# Reading a VH/VL interface on a DUF2019 domain, one mutant at a time

The target is a DUF2019 domain-containing protein from Bacillota; "DUF" marks a domain of unknown function. The binder is an antibody Fv, a VH paired with a VL. All the structures and outcomes below are computed, not measured at the bench.

Target sequence: MKNEIDKFVNACIEKGRFEELGDSKSGNKCYKIIRSVYEQLRDSGRLNELTTLLEHENPYVRLWASSYALQIVPKQAEETLEKLSAIKSVMAGFSAKITLQEWKKGNLKF

Starting binder: VH: EVQLQQSGAELVKPGASVKLSCTASGFTFTEYAIHWVKQRPEKGLEWIGRIIPDTGSTKYDPKFQDKATITADTSSNTAYLQLSSLTSEDTAVYYCAGNRWSTMDYWGQGTTLTVSS VL: DIQMTQSPASLSASVGETVTITCRASGNIYGFLAWYQQKQGKSPQLLVYNADYLADGVPSRFSGSGSGTQYSLKINSLQPEDFGSYYCQHSSGDRRTFGGGTKLEIK

Folding the sequences together gives this model.
């Protein structure tokens, strides 16, 4: 559904913006939207729709989509996270590095 | 060019209040957080707090929570620092600074506040 | 709340020397540390962000390093324009905590 994907994309972009600005309250509101869309897709068997976002132009969209996609397309999602982790100028790169580390340890929870 | 212009020096009496301003130009004001920083020679830089003009959200260092009030007017691209119940300990240079990333990339020129009886 | 302890408080050095300033956080800050330079009578300027990235226009003789709770700023081959005050800052989350500063003076 394009409407849910658009909502996910917008929330990812805003989550990243508020993290960079240092507004955790606004960031948490964005996270709830991201999580809600993920749960809708998960519960309706539509998680594969997140794979359309693995090459999105915005690094925070790639971060969240690849993080959730690890459970369905681990090799492809890992490649996206590895490329993201090389980006040092935004917090998404650091977040990708940590996400990949926790995934490889078996600690990541969806 | 990105620029933060601060209001002029203030000389005020103890017990009064003062409102300092910081006007942004050369960028979209709502894309930034605006911070206020106090500097006394013996204390270095002290972070007072910040406002996110887009949402009106504020955060303060606990030391300043009962002293400082930070506001913003998006129509004039101006952030304000109000300091209440002034004492000699409030004598300092006050800076505003803006960030869109996690760091304070742009700084105003500073405003000198002198609290003298 | 994260406290930043910066050392030394003051440092005397000659042009051409190499100096190191350190900053310790009271808890893990995950590399979100910035360094600022302030010359006398001027506003602070960003030197380093995210522990080891140079801000635009900053000479390569400056370098940052560190992780976890321990961070350093190194200045190789000091130049006359490098004397002034240096501050570290925890650069993420909702608050921005400065270290106490280091005054770098000419010997």
């Amino acid at each position: 559904m394009k409407n849910e994907i658009d909502k996910f994309v917008n929330a990812c972009i805003e989550k990243g913006r508020f993290e960079e600005l240092g507004d955790s309250k606004s960031g948490n509101k964005c996270y709830k939207i991201i999580r809600s869309v993920y749960e809708q897709l998960r519960d309706s068997g539509r998680l594969n729709e997140l794979t359309t976002l693995l090459e999105h132009e915005n690094p925070y969209v790639r971060l969240w989509a690849s993080s959730y996609a690890l459970q369905i397309v681990p090799k492809q999602a890992e490649e996206t996270l590895e490329k993201l982790s090389a980006i040092k100028s935004v917090m998404a790169g650091f977040s990708a590095k940590i996400t990949l580390q926790e995934w490889k340890k078996g600690n990541l929870k969806f | 060019e990105v620029q933060l212009q601060q209001s002029g020096a203030e000389l005020v009496k103890p017990g009064a209040s003062v409102k300092l301003s910081c006007t942004a130009s050369g960028f979209t004001f709502t894309e930034y957080a605006i911070h206020w920083v106090k500097q006394r020679p013996e204390k270095g830089l002290e972070w007072i707090g910040r406002i996110i003009p887009d949402t009106g959200s504020t955060k303060y260092d606990p030391k300043f929570q009962d002293k400082a009030t930070i506001t913003a007017d998006t129509s004039s691209n101006t952030a304000y620092l109000q300091l209440s119940s002034l004492t000699s300990e409030d004598t300092a240079v006050y800076y505003c600074a803006g960030n869109r990333w996690s760091t304070m990339d742009y700084w105003g020129q500073g405003t000198t506040l002198t609290v003298s009886s | 709340d994260i406290q930043m302890t910066q050392s030394p408080a003051s440092l005397s050095a000659s042009v051409g020397e190499t100096v190191t300033i350190t900053c310790r956080a009271s808890g893990n800050i995950y590399g979100f540390l910035a360094w600022y330079q302030q010359k006398q009578g001027k506003s602070p300027q960003l030197l380093v962000y995210n522990a080891d990235y140079l801000a635009d226009g900053v000479p390569s003789r400056f370098s940052g390093s560190g992780s976890g709770t321990q961070y350093s700023l190194k200045i190789n081959s000091l130049q006359p324009e490098d004397f002034g005050s240096y501050y570290c800052q925890h650069s993420s989350g909702d608050r921005r905590t400065f270290g106490g500063g280091t005054k770098l003076e000419i010997k």

## The site and the starting contacts

Numbering runs sequentially along each chain. The site combines target helix residues (Glu14, Arg17 to Leu21, Ser24, Ser26, Met91, Phe94) with loop residues (Gly22, Asp23, Lys88 to Val90). It offers charge, exposed backbone and a few greasy patches.

In the starting model, VH Asp54 formed a salt bridge with target Arg17, VH Arg50 hydrogen-bonded to the backbone of Gly22, and VH Ile52 and Thr55 packed on Leu21, Asp23 and Phe18. VH Ser102 paired backbone to backbone with Glu20. On the light chain, VL Asp94 hydrogen-bonded to Ser24, Tyr30 and Phe32 covered Phe94 and Met91, and Tyr53 lay against Lys88.

Each mutant below was built on the current lead, and replaced it only if predicted to bind better.

## CDR-L3, with CDR-H3 and CDR-H1

As far as binding the target goes, VL p.Gly93Leu was predicted to be detrimental. Gly93 had made only a marginal contact with target Gly22, and the model could not place Leu93 with confidence. So little contact was at stake that it doesn't explain the drop. The starting design remained the current lead.

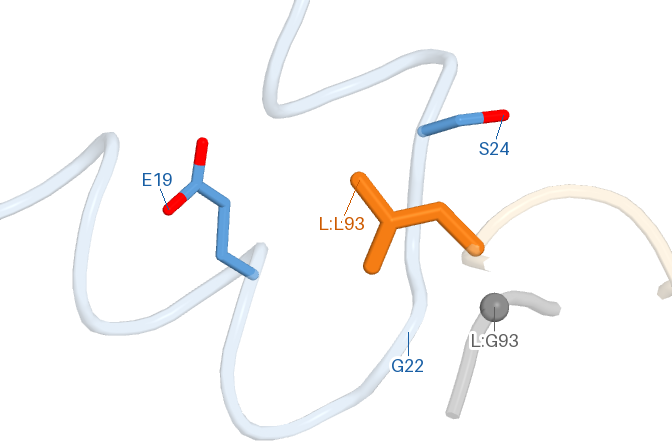
Close-up of VL p.Gly93Leu with target Glu19, Gly22 and Ser24; the old side chain is gray, the new one orange and the target blue. The close-ups each come from a single predicted structure, whose polar contacts are dashed; the text counts only contacts that most of the models share.

Swapping in VH p.Trp101Tyr with VL p.Gly93Asn/p.Asp94Thr was predicted to leave a much weaker binder of the target. Asp94 had held Ser24 through its side chain and its backbone, while Trp101 and Gly93 made only light contacts. No reliable placement came back for the mutant. Losing the acidic side chain may have mattered, but three mutations arrived together. The lead stayed put.

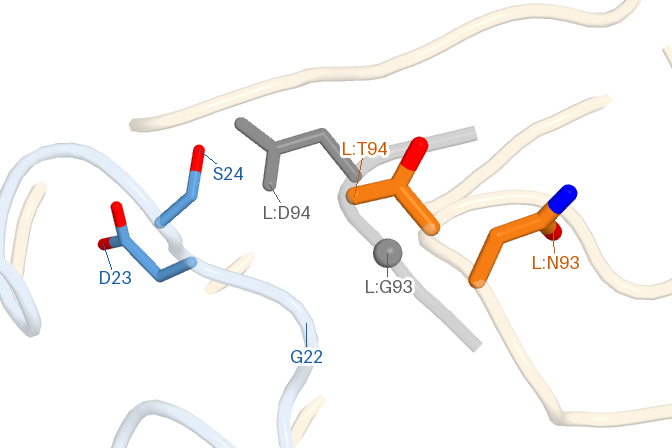
Close-up of VL p.Gly93Asn/p.Asp94Thr with target Gly22, Asp23 and Ser24.

With VH p.Tyr32Lys/p.Ser102Ile and VL p.Asp94Gly, the affinity of the binder for the target was predicted to fall sharply. Before the change, Tyr32 touched Leu21 lightly, Ser102 paired with the Glu20 backbone, and Asp94 bonded to Ser24. None of these contacts could be modelled reliably afterwards. Glycine has no side chain to replace Asp94's hydrogen bonds, a plausible contributor, though the blame can't be divided. The lead did not change.

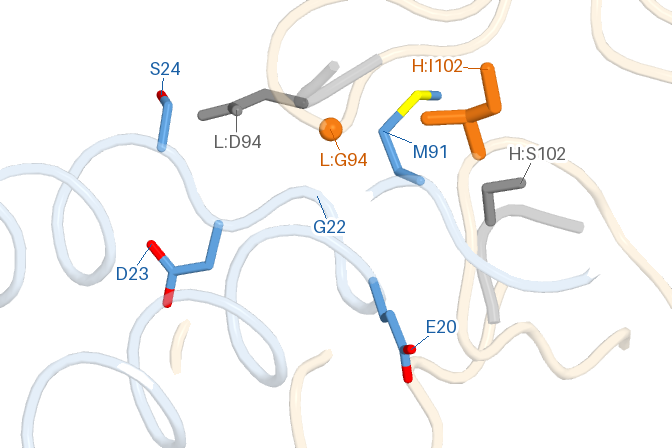
Close-up of VH p.Ser102Ile and VL p.Asp94Gly with target Glu20, Gly22, Asp23, Ser24 and Met91.

VH p.Glu31Tyr probably impairs binding, and by a wide margin in the prediction. Glu31 had only grazed target Leu21, and Tyr31 had no dependable position. This was a single mutation, so the effect belongs to position 31, but the contacts don't say why it was so large. The lead was kept.

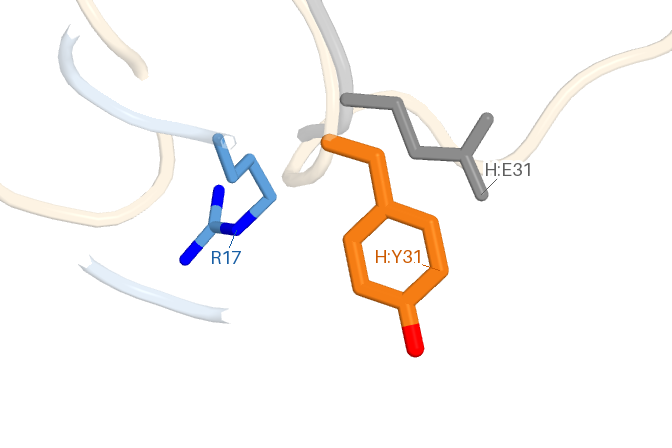
Close-up of VH p.Glu31Tyr with target Arg17.

## CDR-H3 and the light-chain loops

VH p.Asn99Val with VL p.Tyr53Gln/p.Arg96Thr, when placed in the current lead, was predicted to shift binding to the target strongly and unfavorably. Tyr53 had packed on Lys88, while Asn99 and Arg96 brushed the stretch from Glu20 to Gly22. The new contacts were too uncertain to read. Gln53 gives up an aromatic face next to a lysine, which may have hurt, but nothing here isolates it. The lead stood.

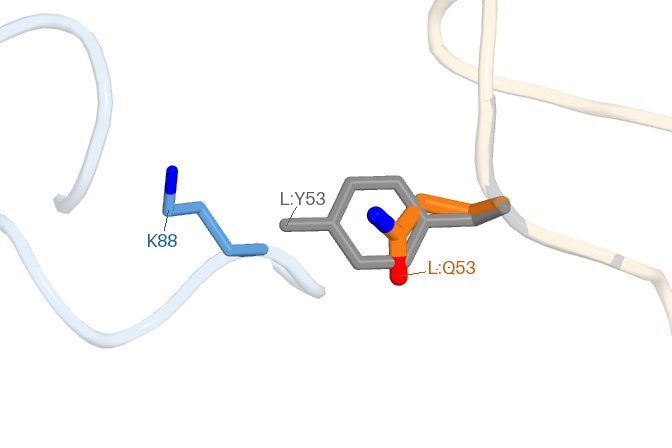
Close-up of VL p.Tyr53Gln with target Lys88, the mutant laid onto the earlier design's pose.

As far as binding the target goes, VH p.Ser102Gly with VL p.Gly93Tyr/p.Asp94Glu was predicted to be highly detrimental. The Ser102 pairing with Glu20 and the Asp94 bonds to Ser24 were both in play, and neither survived in a trustworthy model. Glu94 kept the negative charge but is longer than aspartate, so charge alone may not be enough there. The three mutations can't be separated, and the lead was retained.

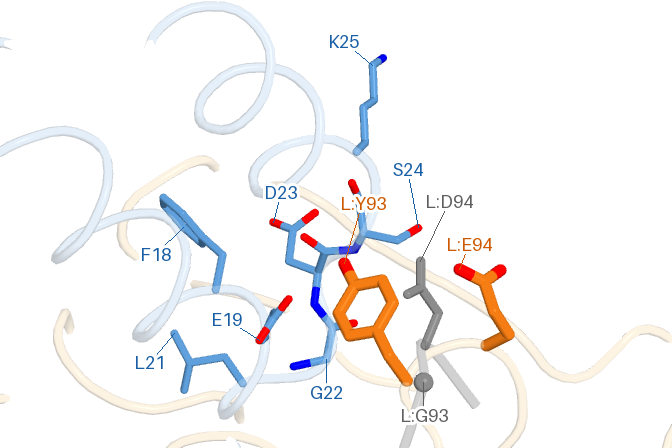
Close-up of VL p.Gly93Tyr/p.Asp94Glu with target Phe18, Glu19, Leu21, Gly22, Asp23, Ser24 and Lys25, the mutant laid onto the earlier design's pose.

Swapping in VH p.Ser102Asn was predicted to leave about as good a binder of the target. Asn102 kept the backbone pairing with Glu20 and added packing on Met91, while VL Asp94 gained a contact with Asp23. Since the pairing runs through the backbone, it could outlast a change of side chain. The extra contacts brought no clear benefit, so Ser102 stayed in the lead.

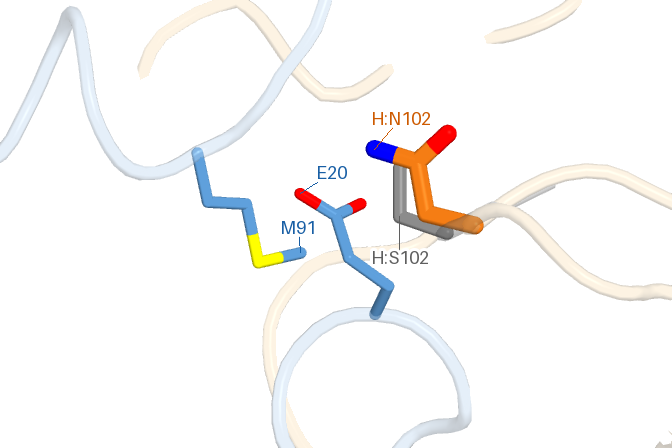
Close-up of VH p.Ser102Asn with target Glu20 and Met91.

With VH p.Met104Phe and VL p.Asp94Gly/p.Arg95Leu, the affinity of the binder for the target was predicted to drop a long way. Met104 and Arg95 had no steady target contacts to lose, whereas Asp94 had its bonds to Ser24. Removing that polar side chain is the likeliest weak point, though still not an isolated one. The lead carried on unaltered.

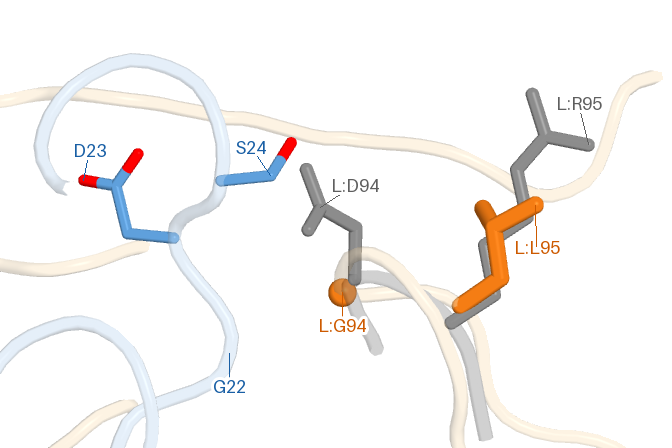
Close-up of VL p.Asp94Gly/p.Arg95Leu with target Gly22, Asp23 and Ser24, the mutant laid onto the earlier design's pose.

## CDR-H1 and CDR-L3

VH p.Glu31Lys with VL p.Ser91His/p.Arg95Leu probably improves binding, according to the prediction. Lys31 packed on Arg17 and hydrogen-bonded to it through its own backbone, where Glu31 had only grazed Leu21. His91 lightly touched Met91, and Leu95 made no steady contact. VH Ile52 also picked up Phe18, and VH Ser57 a hydrogen bond to Asp23. Lysine beside arginine puts like charges together, so charge doesn't explain the gain, and the credit is shared. All three mutations went into the new lead.

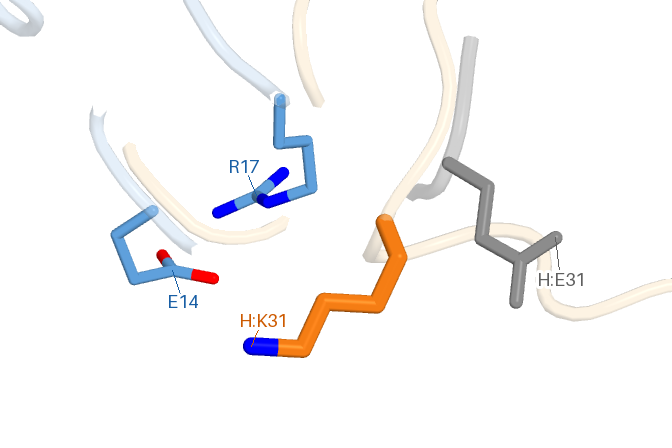
Close-up of VH p.Glu31Lys with target Glu14 and Arg17.

VL p.Gly93Leu, when placed in the current lead, was predicted to leave binding to the target roughly where it was. Leu93 made the same faint contact with Gly22 as the glycine. This swap had looked harmful in the starting design, so its effect seems to depend on the surrounding sequence. Gly93 was kept.

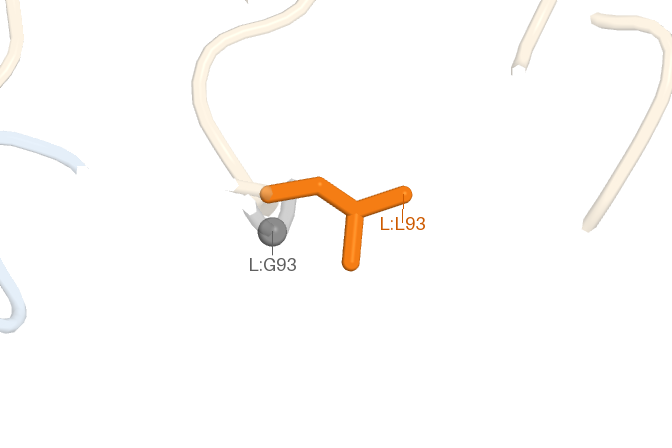
Close-up of VL p.Gly93Leu, with no target residue close enough to be drawn.

## CDR-H2 and CDR-L3

As far as binding the target goes, VH p.Asp54Thr was predicted to be severely detrimental. Asp54 formed a salt bridge with Arg17, despite sitting near the like-charged Glu14. Threonine is uncharged and can't form that bridge, which probably explains much of the loss. No firm pose emerged for it, and Asp54 stayed in the lead.

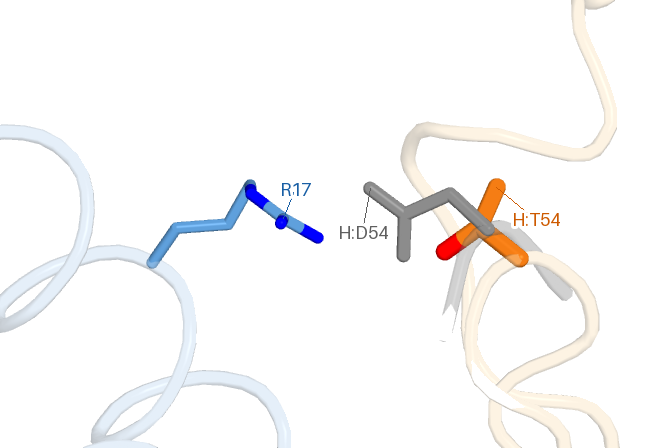
Close-up of VH p.Asp54Thr with target Arg17.

Swapping in VH p.Asp54Gln with VL p.Gly93Arg/p.Asp94Leu was predicted to leave a far weaker binder of the target. The lead had used Asp54 against Arg17 and Asp94 against Gly22 and Ser24, and the mutant's own contacts couldn't be resolved. Two negative charges disappeared at once, a reasonable suspect, but the shares can't be assigned. The lead was unaffected.

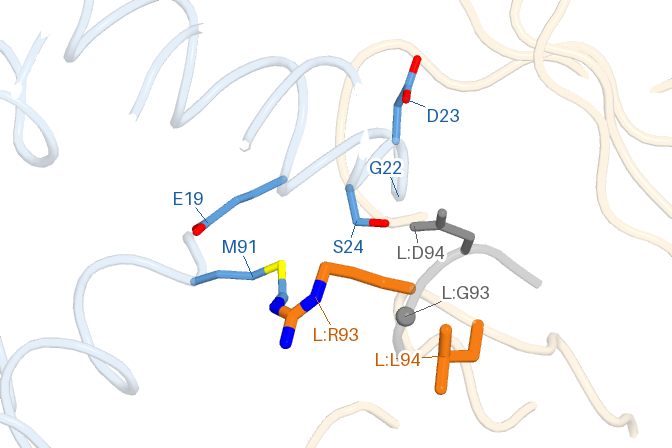
Close-up of VL p.Gly93Arg/p.Asp94Leu with target Glu19, Gly22, Asp23, Ser24 and Met91.

With VL p.Arg96Gly, the affinity of the binder for the target was predicted to fall steeply. In this lead, the Arg96 side chain hydrogen-bonded to the backbone of Glu20. Glycine has no side chain to do that, which is probably why the modelled interface lost its definition. Arg96 was retained.

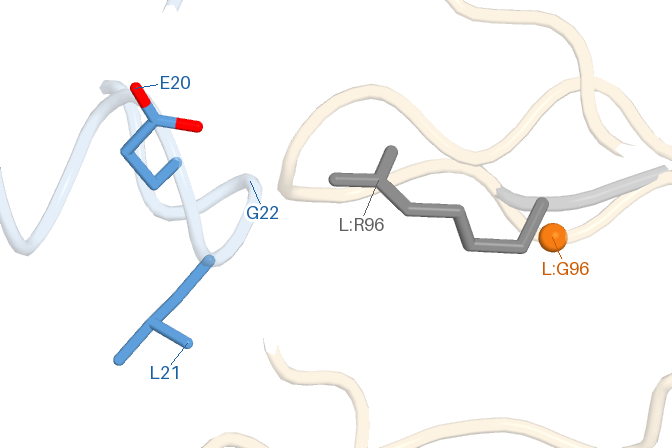
Close-up of VL p.Arg96Gly with target Glu20, Leu21 and Gly22, the mutant laid onto the earlier design's pose.

VH p.Lys31Gln/p.Asp54Glu with VL p.Asp94Gly probably impairs binding, with a large predicted loss. The mutations touched Lys31 at Arg17, the Asp54 salt bridge and the Asp94 bonds to Ser24, and no dependable contacts replaced them. Glu54 kept its charge, so the loss of Asp94's polar side chain may weigh more, but this mutant can't settle it. The lead was left alone.

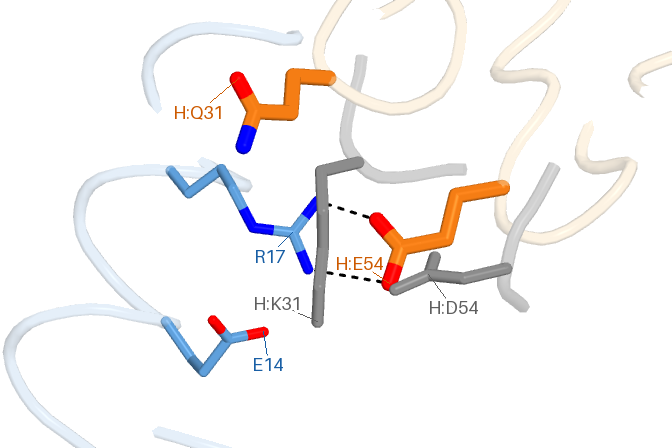
Close-up of VH p.Lys31Gln/p.Asp54Glu with target Glu14 and Arg17.

## CDR-H3, then CDR-H2

VH p.Trp101Thr, when placed in the current lead, was predicted to shift binding to the target favorably. Trp101 had packed on Glu20; Thr101 touched Glu20, Leu21, Ser89 and Val90, all lightly, and VL Tyr53 let go of Ser89. On contacts alone this looks no better. Perhaps the smaller side chain is simply easier to accommodate. Thr101 joined the lead.

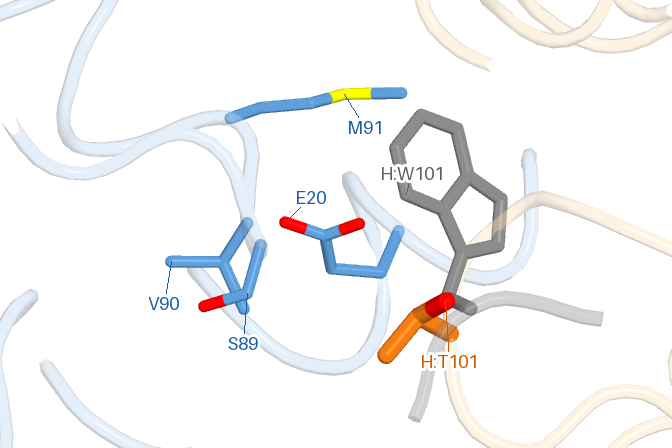
Close-up of VH p.Trp101Thr with target Glu20, Ser89, Val90 and Met91.

As far as binding the target goes, VH p.Thr55Ile was predicted to be beneficial. Both side chains packed on Phe18, but isoleucine is the more hydrophobic and probably suits that aromatic ring better. The backbone hydrogen bond from VH Lys31 to Arg17 dropped out, evidently without cancelling the gain. Ile55 was carried forward.

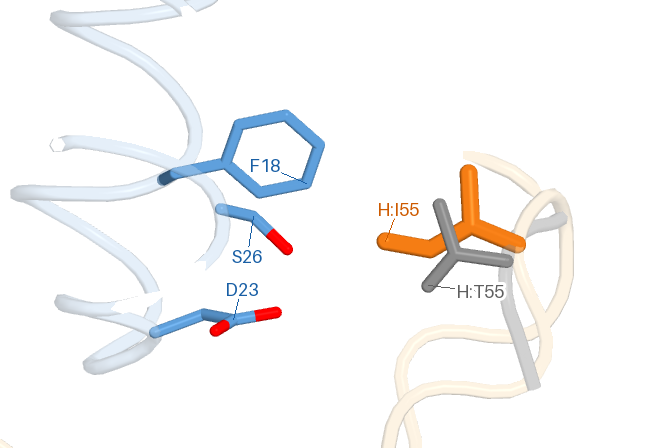
Close-up of VH p.Thr55Ile with target Phe18, Asp23 and Ser26.

## CDR-L3, then both chains together

Swapping in VL p.Asp94Leu was predicted to leave a much weaker binder of the target. Asp94 had packed on Gly22 and Ser24 and hydrogen-bonded to Ser24, both side chain and backbone. Leucine's side chain can't hydrogen-bond, which likely accounts for the loss of a confident model. With nothing else changed, this one does isolate position 94. The lead kept Asp94.

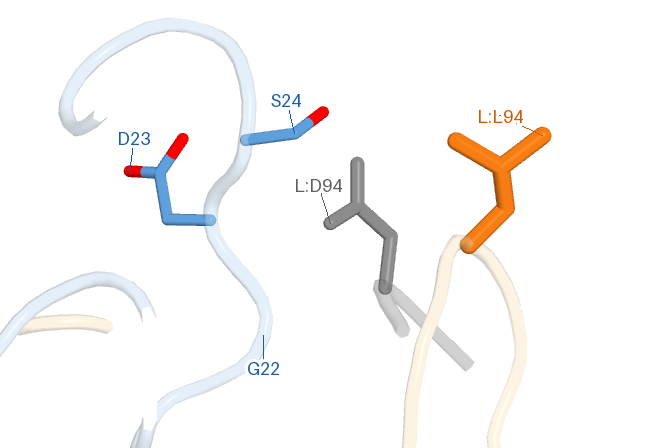
Close-up of VL p.Asp94Leu with target Gly22, Asp23 and Ser24.

With VH p.Ala33Gly/p.Ser102Ala and VL p.Tyr49Val, the affinity of the binder for the target was predicted to rise. Gly33 loosened its hold on Leu21, but Ala102 still packed on Glu20 and added a backbone hydrogen bond to it. Val49 packed on Ser89, where Tyr49 had just reached Lys88. Elsewhere, VH Lys31 regained its bond to Arg17, VH Arg50 reached the Leu21 backbone, and VL Asp52 formed a salt bridge with Lys88. That opposite-charge pair may have helped, but no single mutation earns the credit. All three entered the lead.

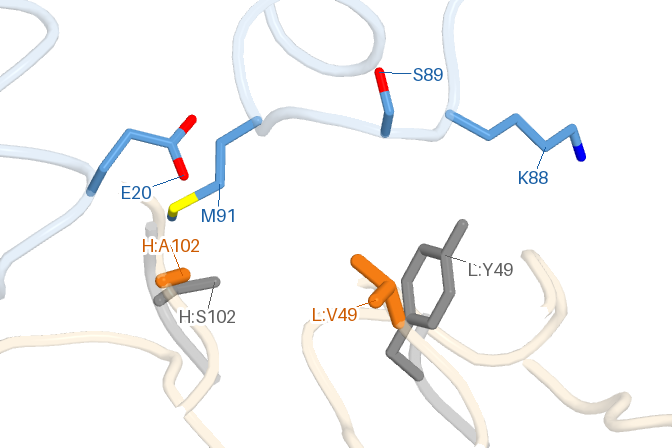
Close-up of VH p.Ser102Ala and VL p.Tyr49Val with target Glu20, Lys88, Ser89 and Met91.

That last mutant was the best overall, predicted to bind far better than the starting design. It carries VH p.Glu31Lys/p.Ala33Gly/p.Thr55Ile/p.Trp101Thr/p.Ser102Ala and VL p.Tyr49Val/p.Ser91His/p.Arg95Leu.

Final binder: VH: EVQLQQSGAELVKPGASVKLSCTASGFTFTKYGIHWVKQRPEKGLEWIGRIIPDIGSTKYDPKFQDKATITADTSSNTAYLQLSSLTSEDTAVYYCAGNRTATMDYWGQGTTLTVSS VL: DIQMTQSPASLSASVGETVTITCRASGNIYGFLAWYQQKQGKSPQLLVVNADYLADGVPSRFSGSGSGTQYSLKINSLQPEDFGSYYCQHHSGDLRTFGGGTKLEIK

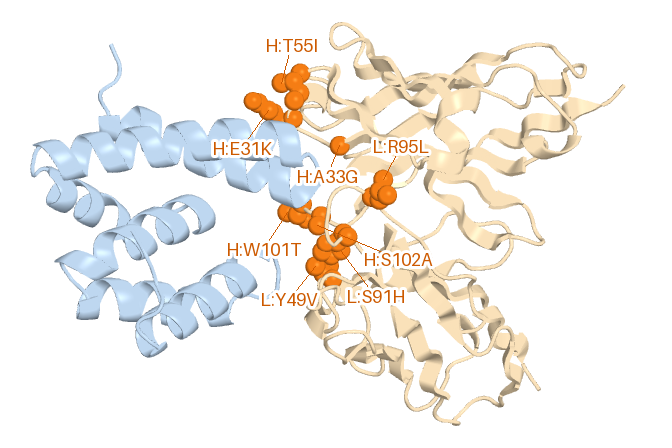
The whole final complex, with the target pale blue, the binder pale orange and the side chains that differ from the start as orange spheres.

## What this target wants from a binder

The predictions favor an acidic side chain at VH 54, facing target Arg17, and specifically aspartate at VL 94, bonding to Ser24. Losing either one alone was costly. Glutamate also failed at both positions, but only alongside other mutations. They also favor keeping VL Arg96, whose side chain reaches the Glu20 backbone.

At VH 55, a hydrophobic side chain against Phe18 looks better than a polar one. At VH 101, threonine is favored over tryptophan, for reasons the contacts leave open. VH 102 mainly needs to preserve its backbone link to Glu20: asparagine was tolerated, and alanine appeared in a winning combination. VH Lys31 also came in with a winning group, while tyrosine there did badly by itself.

VL Tyr53 is probably worth keeping against Lys88, though it was only tested in company. VL 93 offers little: leucine was harmful in one background and neutral in another. Above all, the predictions advise against trading away the polar anchors at VH 54, VL 94 and VL 96. Whether any of these designs really binds remains unknown.